Side-chain chemistry at a nanobody interface with P-II 1

This site on bacterial nitrogen regulatory protein P-II 1 posed a mixed chemical problem. Leucines, prolines and an isoleucine lay beside glutamates on a surface of helix and strand, so a binder had to cover nonpolar groups while accommodating nearby negative charge.

The target sequence was: MKEIKAIIRPAKLLEVTEELHAIDGLPGVTVSEIKGFGKSRAQNAQDKIVYEMVELVPRIQLEVVVDEDMVEKVVSVIRKHAHTGTAGDGKIFVSTVDDIIKIRTNERGRAAI

The starting nanobody was: EVQLVESGGGLVQAGGSLRLFCAASGFSISSYIMAWLRQAPGKRREWVAMIFVDGSTLYADSVKDRFTISRDNAKNTVSLQMNSLKPEDTAIYFCAAVRANPPRGAPLNLHWGQGTQVTVSS

A model of the two together, with the target as the first chain:
Amino acid sequence: MKEIKAIIRPAKLLEVTEELHAIDGLPGVTVSEIKGFGKSRAQNAQDKIVYEMVELVPRIQLEVVVDEDMVEKVVSVIRKHAHTGTAGDGKIFVSTVDDIIKIRTNERGRAAI
Amino acid sequence: EVQLVESGGGLVQAGGSLRLFCAASGFSISSYIMAWLRQAPGKRREWVAMIFVDGSTLYADSVKDRFTISRDNAKNTVSLQMNSLKPEDTAIYFCAAVRANPPRGAPLNLHWGQGTQVTVSS
């Protein structure tokens, strides 16, 4: 099992979720608003860097746990539809999930999804 | 039956105002991110405004400071106040809902309304 975590621009949420919705068998996607600032904003404008370092910037975090055979499809959809070509487009993290435990039922692994 | 129904569209002169409403039935919007999108003739559908579960808002640059999105979870409605309207705002306006925390095993919930026409004349 793999967890896909994507940090994307809020303006891209509806396009990304519409395209994810079209994927058959995709489990539910958790959507969160997050705030942050990062080093990549420091490289393109000195005065802008100072203001952005003191301002938190809203972003959308998407999280989904999928089988390994779905990873490339989901990653490709997210990257394609979240992309603008400019700094701040975000990142996709793919990690291994060793175990999943459903709190309500104590089901484990794939059955817990 | 899950539905989003938009209303409040119409014809207005440039510089005028309209207020759109989106009424949801068959589900509670309280756990949904709500949004307005629009589609002008011959163009791709574009995002206009978004309101998060916590009430925070975000706007497309083209409508920032002219449009205001609001939600009323008790009435199960979302609205879009549109001020200083321009001919370029002419479009079909759609309401959309994206579930923020879907139930276990459920597919991603995305709902669309059928749209309401807004026409801005000079």
């Amino acid at each position: 099992m793999k967890e896909i975590k994507a940090i994307i621009r809020p303006a891209k949420l509806l396009e990304v979720t519409e395209e994810l919705h079209a994927i058959d068998g995709l489990p539910g996607v958790t959507v969160s608003e997050i705030k942050g600032f990062g080093k990549s904003r420091a490289q393109n404008a000195q005065d802008k860097i100072v203001y952005e370092m003191v301002e938190l910037v809203p972003r959308i975090q998407l999280e989904v746990v999928v089988d390994e055979d779905m990873v490339e499809k989901v990653v490709s959809v997210i990257r394609k539809h979240a992309h603008t070509g400019t700094a701040g487009d975000g990142k996709i993290f793919v990690s291994t999930v060793d175990d999943i435990i459903k709190i309500r039922t104590n089901e484990r692994g794939r059955a817990a999804i | 039956e899950v539905q989003l129904v938009e209303s409040g569209g119409g014809l207005v002169q440039a510089g005028g105002s309209l207020r759109l409403f989106c009424a949801a039935s068959g589900f509670s919007i309280s756990s949904y991110i709500m949004a307005w999108l629009r589609q002008a003739p011959g163009k791709r559908r574009e995002w206009v405004a978004m309101i998060f579960v916590d009430g925070s808002t975000l706007y497309a640059d083209s409508v920032k400071d002219r449009f205001t999105i609001s939600r009323d979870n008790a009435k199960n409605t979302v609205s879009l106040q549109m001020n200083s309207l321009k001919p370029e705002d002419t479009a079909i306006y759609f309401c959309a809902a994206v579930r923020a925390n879907p139930p276990r095993g459920a597919p991603l919930n995305l709902h669309w309304g059928q749209g309401t026409q807004v026409t801005v004349s000079s």

Every structure and effect here was computed from a model's assessment of the interface, not measured. Numbering is sequential along each chain and follows no antibody scheme.

The first candidate carried D54→S in CDR2, where the aspartate sat close to target E33. Predicted affinity increased, and this became the working design. The serine made no consistent contact, so the benefit probably came from removing repulsion between carboxylates.

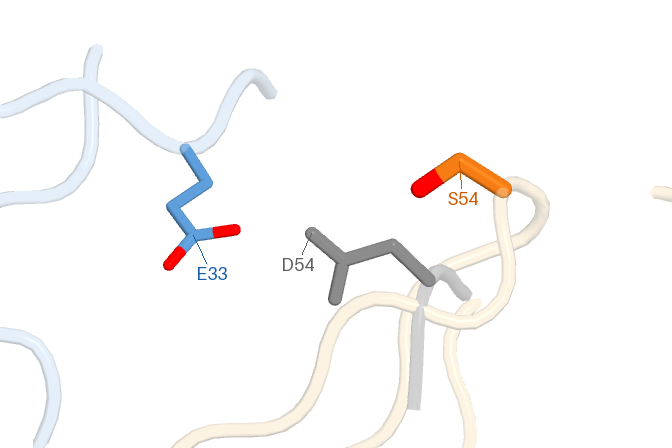
D54→S near target E33, with the old side chain gray, the new one orange and target residues blue. Dashes in these pictures mark polar contacts in a single prediction; the text follows the consensus of the predictions, so the two can differ.

F52→H changed a CDR2 ring that rested against target E33 and I60. Predicted affinity decreased sharply, and the mutation was dropped. The complex could not be modelled reliably, but the smaller, more polar ring may have been a poor partner for the target's isoleucine.

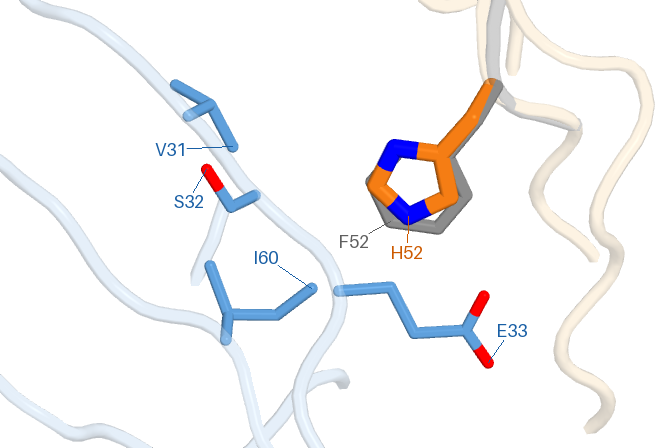
F52→H, overlaid on the earlier pose, with target V31, S32, E33 and I60.

F52→L replaced the same ring over target E33 and I60 with an aliphatic group. Predicted affinity was essentially unchanged, and phenylalanine stayed. Leucine retained only the contact with target E33, while binder I33 and V53 gained contacts with that glutamate, perhaps compensating.

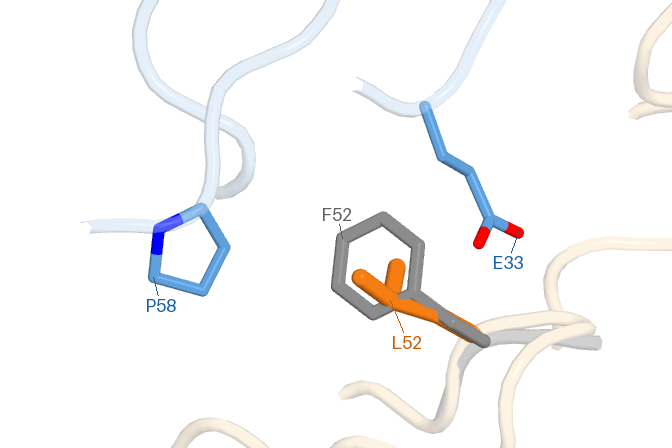
F52→L with target E33 and P58, the old binder overlaid on the new pose.

Next came I33→L + L58→F. Binder I33, in CDR1, had touched target V31, and L58, in CDR2, had covered target P10 and P58. The pair decreased predicted affinity and was set aside. No dependable pose emerged; either new shape might have fitted poorly.

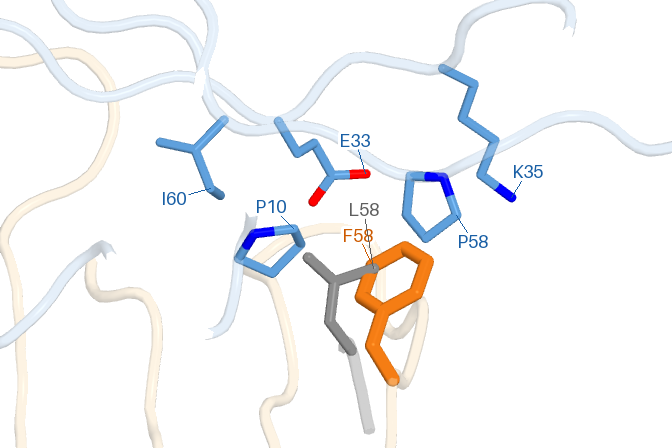
L58→F with target P10, E33, K35, P58 and I60.

I33→L + F52→R altered the binder's contact with target V31 together with the ring against target E33 and I60. A large decrease in predicted affinity ruled it out, and the binder's placement was uncertain. Burying a charge at position 52 was a plausible cost, though the leucine could also have contributed.

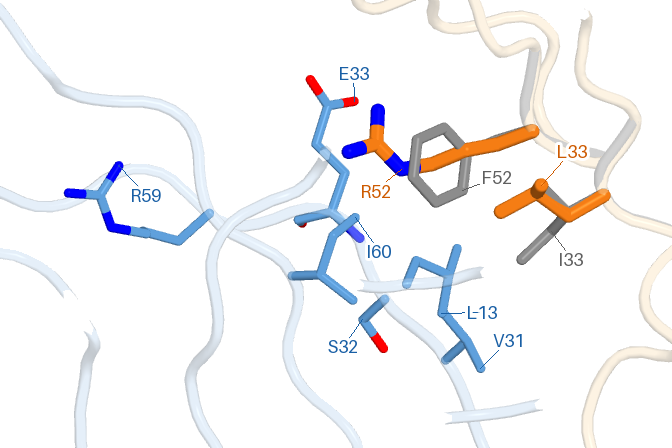
I33→L + F52→R, overlaid on the earlier pose, with target L13, V31, S32, E33, R59 and I60.

A35→L enlarged a CDR1 alanine that just grazed target L14. Predicted affinity held level, so alanine remained. The leucine was no more engaged, and although binder L110 now reached target L14, the added bulk apparently offered little.

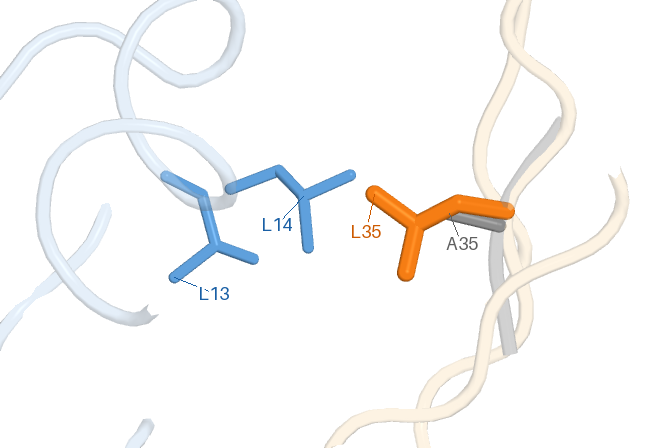
A35→L with target L13 and L14.

In CDR3, N101→D put a charge on a residue in marginal contact with target T30. There was no appreciable change in predicted affinity, and it was not kept. The aspartate had no regular partner, suggesting that it remained in solvent.

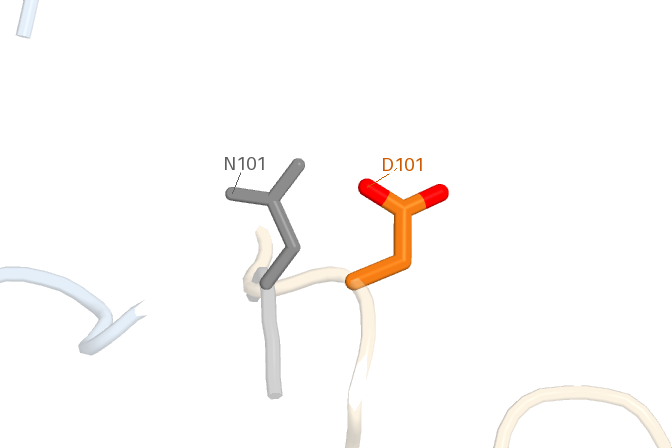
N101→D, the old binder overlaid on the new pose, with no target residue near enough to draw.

I33→E + L58→R placed charges where the binder had met target V31, P10 and P58. Predicted affinity decreased steeply, and both were discarded. There was no trustworthy pose to inspect, but these nonpolar partners would be expected to give little return for desolvating either charge.

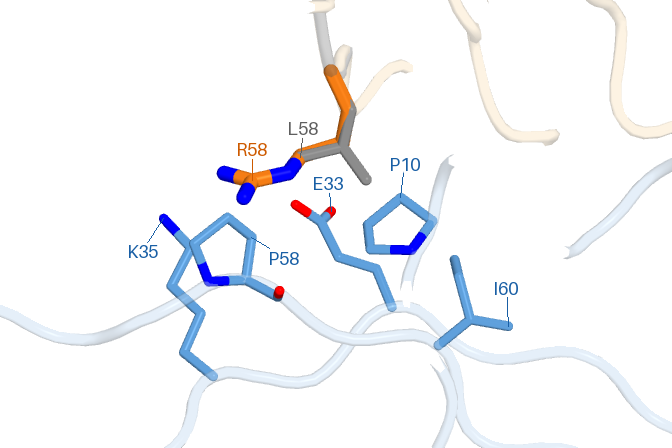
L58→R, overlaid on the earlier pose, with target P10, E33, K35, P58 and I60.

P102→T + L108→I changed a CDR3 proline lying on target G28 and a leucine touching target H21 and V29. Predicted affinity stayed about the same, and neither was adopted. T102 added a main-chain hydrogen bond to target V29, and I108 reached target L20 while keeping the backbone bond to H21. Binder M50 lost target P10, possibly offsetting these gains.

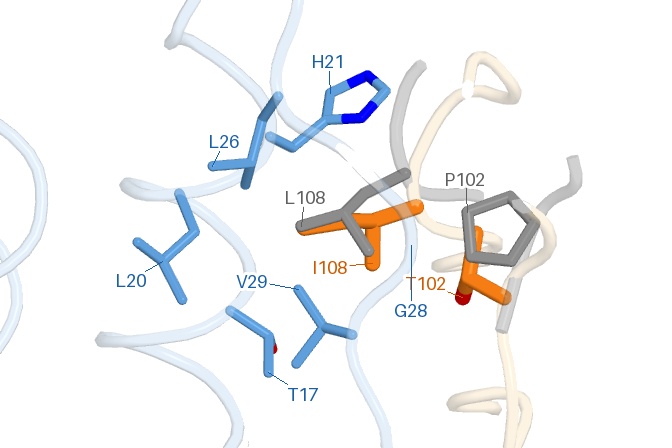
P102→T + L108→I with target T17, L20, H21, L26, G28 and V29.

S56→I replaced a CDR2 serine that only brushed target E33. Predicted affinity increased greatly, and the mutation joined the working design. Isoleucine lay against target P58, while binder F52 gained target P10, I33 gained target E33 and A35 gained target L14. The larger nonpolar group probably extended the cover over the prolines and helped seat the neighbouring residues.

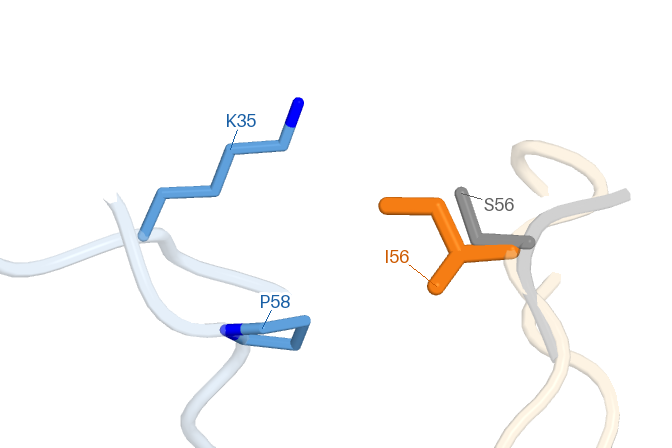
S56→I with target K35 and P58, the old binder overlaid on the new pose.

P102→A + R104→L followed in CDR3. In the working design, the proline now touched target T30, and the arginine formed salt bridges with target E3 and E63. The pair increased predicted affinity and was carried forward. Both new residues made backbone hydrogen bonds with target T30, and L104 leaned on target E63. A better fit of loop to strand may have outweighed the lost salt bridges, but neither mutation could be credited alone.

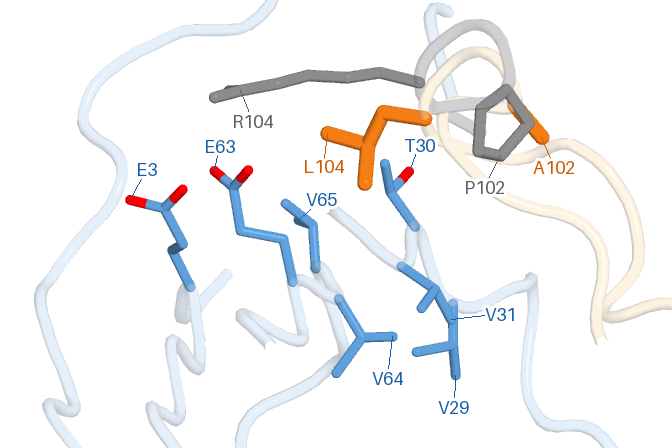
P102→A + R104→L with target E3, V29, T30, V31, E63, V64 and V65.

F52→L then recurred, with the ring now spanning target P10, E33, P58 and I60. This time predicted affinity decreased, and phenylalanine was retained. Leucine reached only target E33; binder L58 also lost target P58, and W112 its hydrogen bond to target E18. The ring had seemingly become harder to replace once it engaged the prolines.

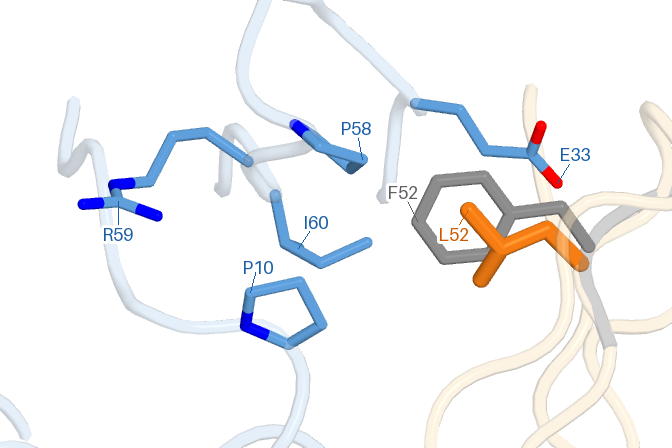
F52→L with target P10, E33, P58, R59 and I60.

F52→V put a shorter, branched group in place of the ring on that same patch. The decrease in predicted affinity was large, and valine was rejected. It touched only target E33, which binder I33 no longer contacted. Valine was presumably too short to cover the nonpolar surface.

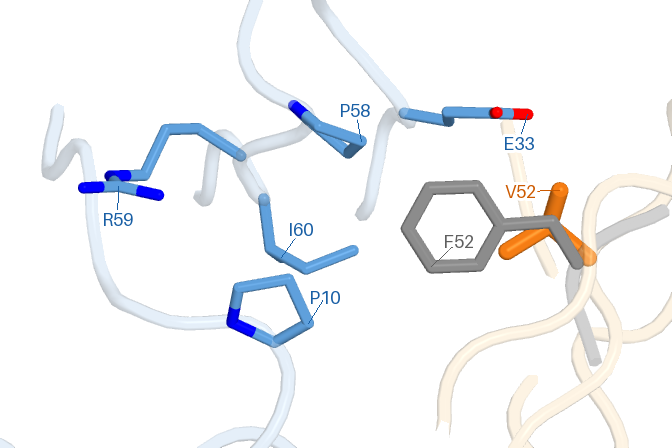
F52→V with target P10, E33, P58, R59 and I60.

A35→V + V53→M enlarged the binder alanine against target L14 and a CDR2 valine that met target E33 through packing and a backbone hydrogen bond. Predicted affinity decreased, leaving the working design as it was. Both positions kept their contacts, which therefore did not explain the loss.

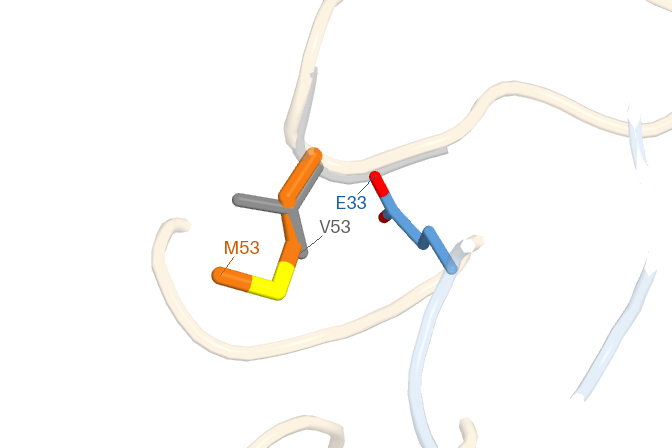
V53→M with target E33.

F52→D + A106→S changed the ring over target P10, E33, P58 and I60, plus a CDR3 alanine skimming target P27, G28 and V29. Predicted affinity decreased heavily, and the pair was dropped. S106 made a main-chain hydrogen bond with target V29, but D52 left the nonpolar patch and set its charge beside target E33. Binder S54 lost the hydrogen bonds it had by then formed with that glutamate, and A35 lost target L14. The aspartate was the likelier cause, although it was not tested alone.

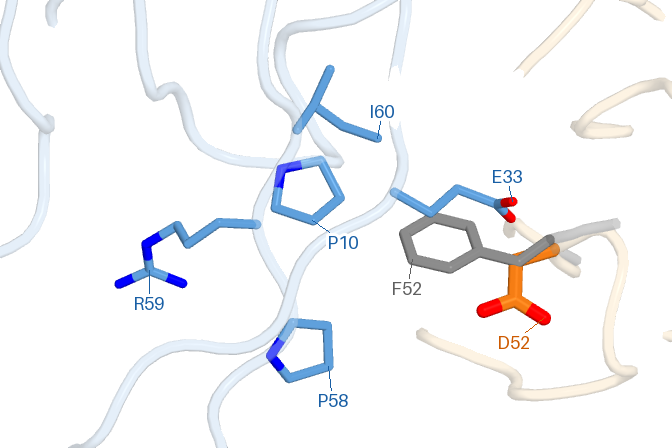
F52→D with target P10, E33, P58, R59 and I60.

A100→L + L110→N involved a CDR3 alanine at the fringe of target V31 and E33 and a leucine against target E18. Predicted affinity hardly moved, and neither was kept. L100 covered target V31, S32 and E33, and N110 hydrogen-bonded to target T17 and E18. Among other shifts, binder R45 lost its salt bridge to target E18, so gains and losses may have cancelled.

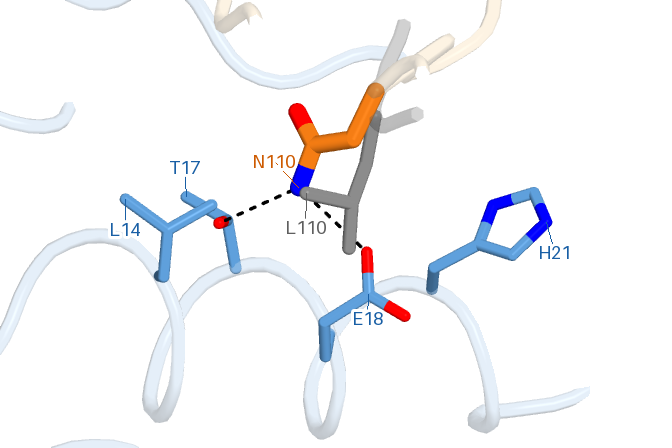
L110→N with target L14, T17, E18 and H21.

L58→K replaced the binder leucine over target P10 and P58. It produced a large decrease in predicted affinity and was discarded. Lysine made no lasting contact; elsewhere binder N101 gained a hydrogen bond to target S32 and W112 lost one to target E18. Uncovering the prolines was the probable cost.

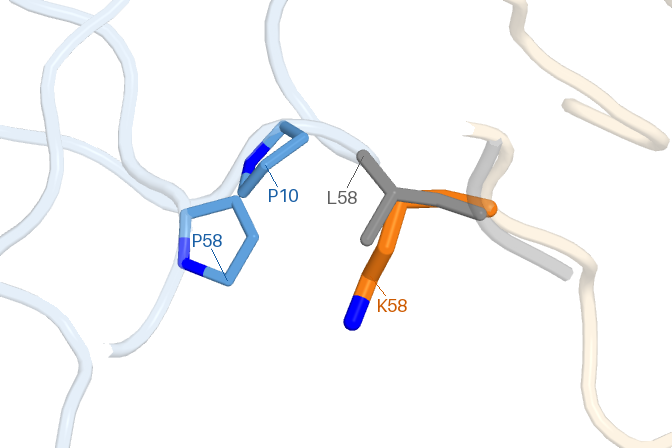
L58→K with target P10 and P58.

A100→L alone extended the binder alanine bordering target V31 and E33. Predicted affinity was effectively unchanged, and alanine stayed. Leucine again lay along target V31, S32 and E33, and binder N101 hydrogen-bonded to target S32. Why these added contacts brought no benefit was unclear.

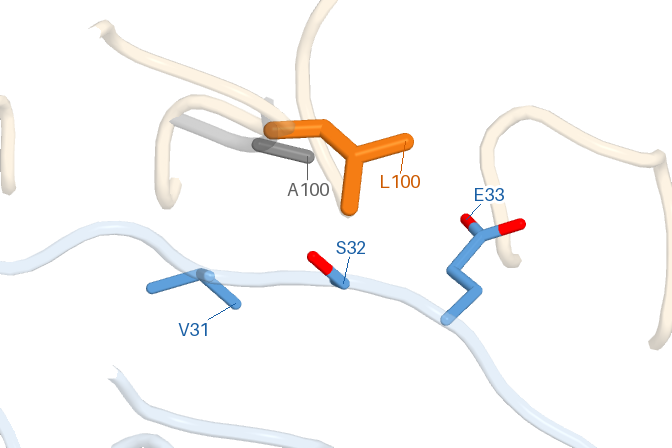
A100→L with target V31, S32 and E33.

M50→L exchanged a CDR2 methionine resting on target P10 and L13. The candidate matched the working design in predicted affinity and did not replace it. Leucine kept the same partners, suggesting that either nonpolar chain could fill this space.

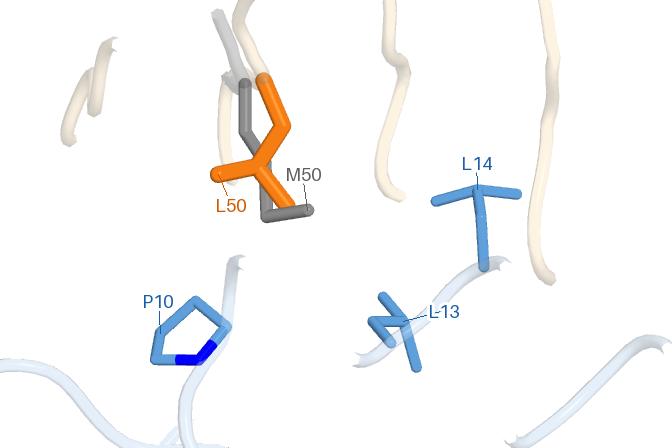
M50→L with target P10, L13 and L14.

The best design in the series carried D54→S + S56→I + P102→A + R104→L. Its interface was confidently modelled, and its predicted affinity was far above that of the start.

Its sequence was: EVQLVESGGGLVQAGGSLRLFCAASGFSISSYIMAWLRQAPGKRREWVAMIFVSGITLYADSVKDRFTISRDNAKNTVSLQMNSLKPEDTAIYFCAAVRANAPLGAPLNLHWGQGTQVTVSS

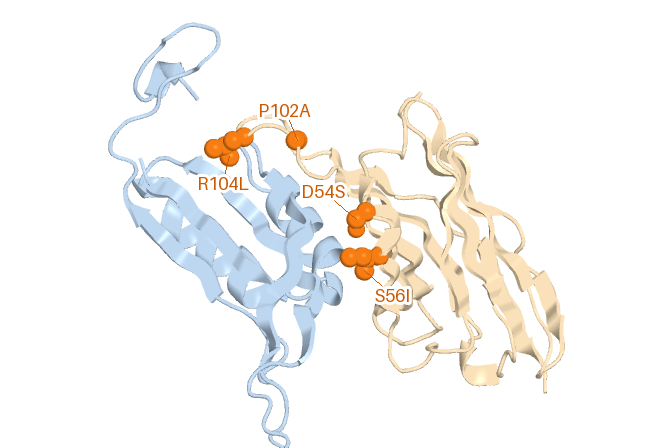
The final complex, with the target pale blue, the binder pale orange and side chains that differ from the start as orange spheres.

Above all, the predictions favored a nonpolar CDR2 surface over target P10, P58 and I60: phenylalanine at binder position 52, leucine at 58 and isoleucine at 56, although the isoleucine's own contact with target P58 came and went between models. Methionine or leucine served at 50. Beside target E33, they preferred neutral serine to aspartate at 54, with binder V53 supplying a backbone hydrogen bond.

In CDR3 they favored alanine at 102 together with leucine at 104, in a loop held by backbone bonds to target T30 and V31. Binder I33, A35, L37, A96 and V98 covered the patch around target L13 and L14, while binder R45, L110 and W112 met target E18, though most of these were never varied alone. The predictions argued against a small or polar residue at binder position 52, a charge at 58 and an acid near target E33, and gave no reward for extra bulk at 35 or 100.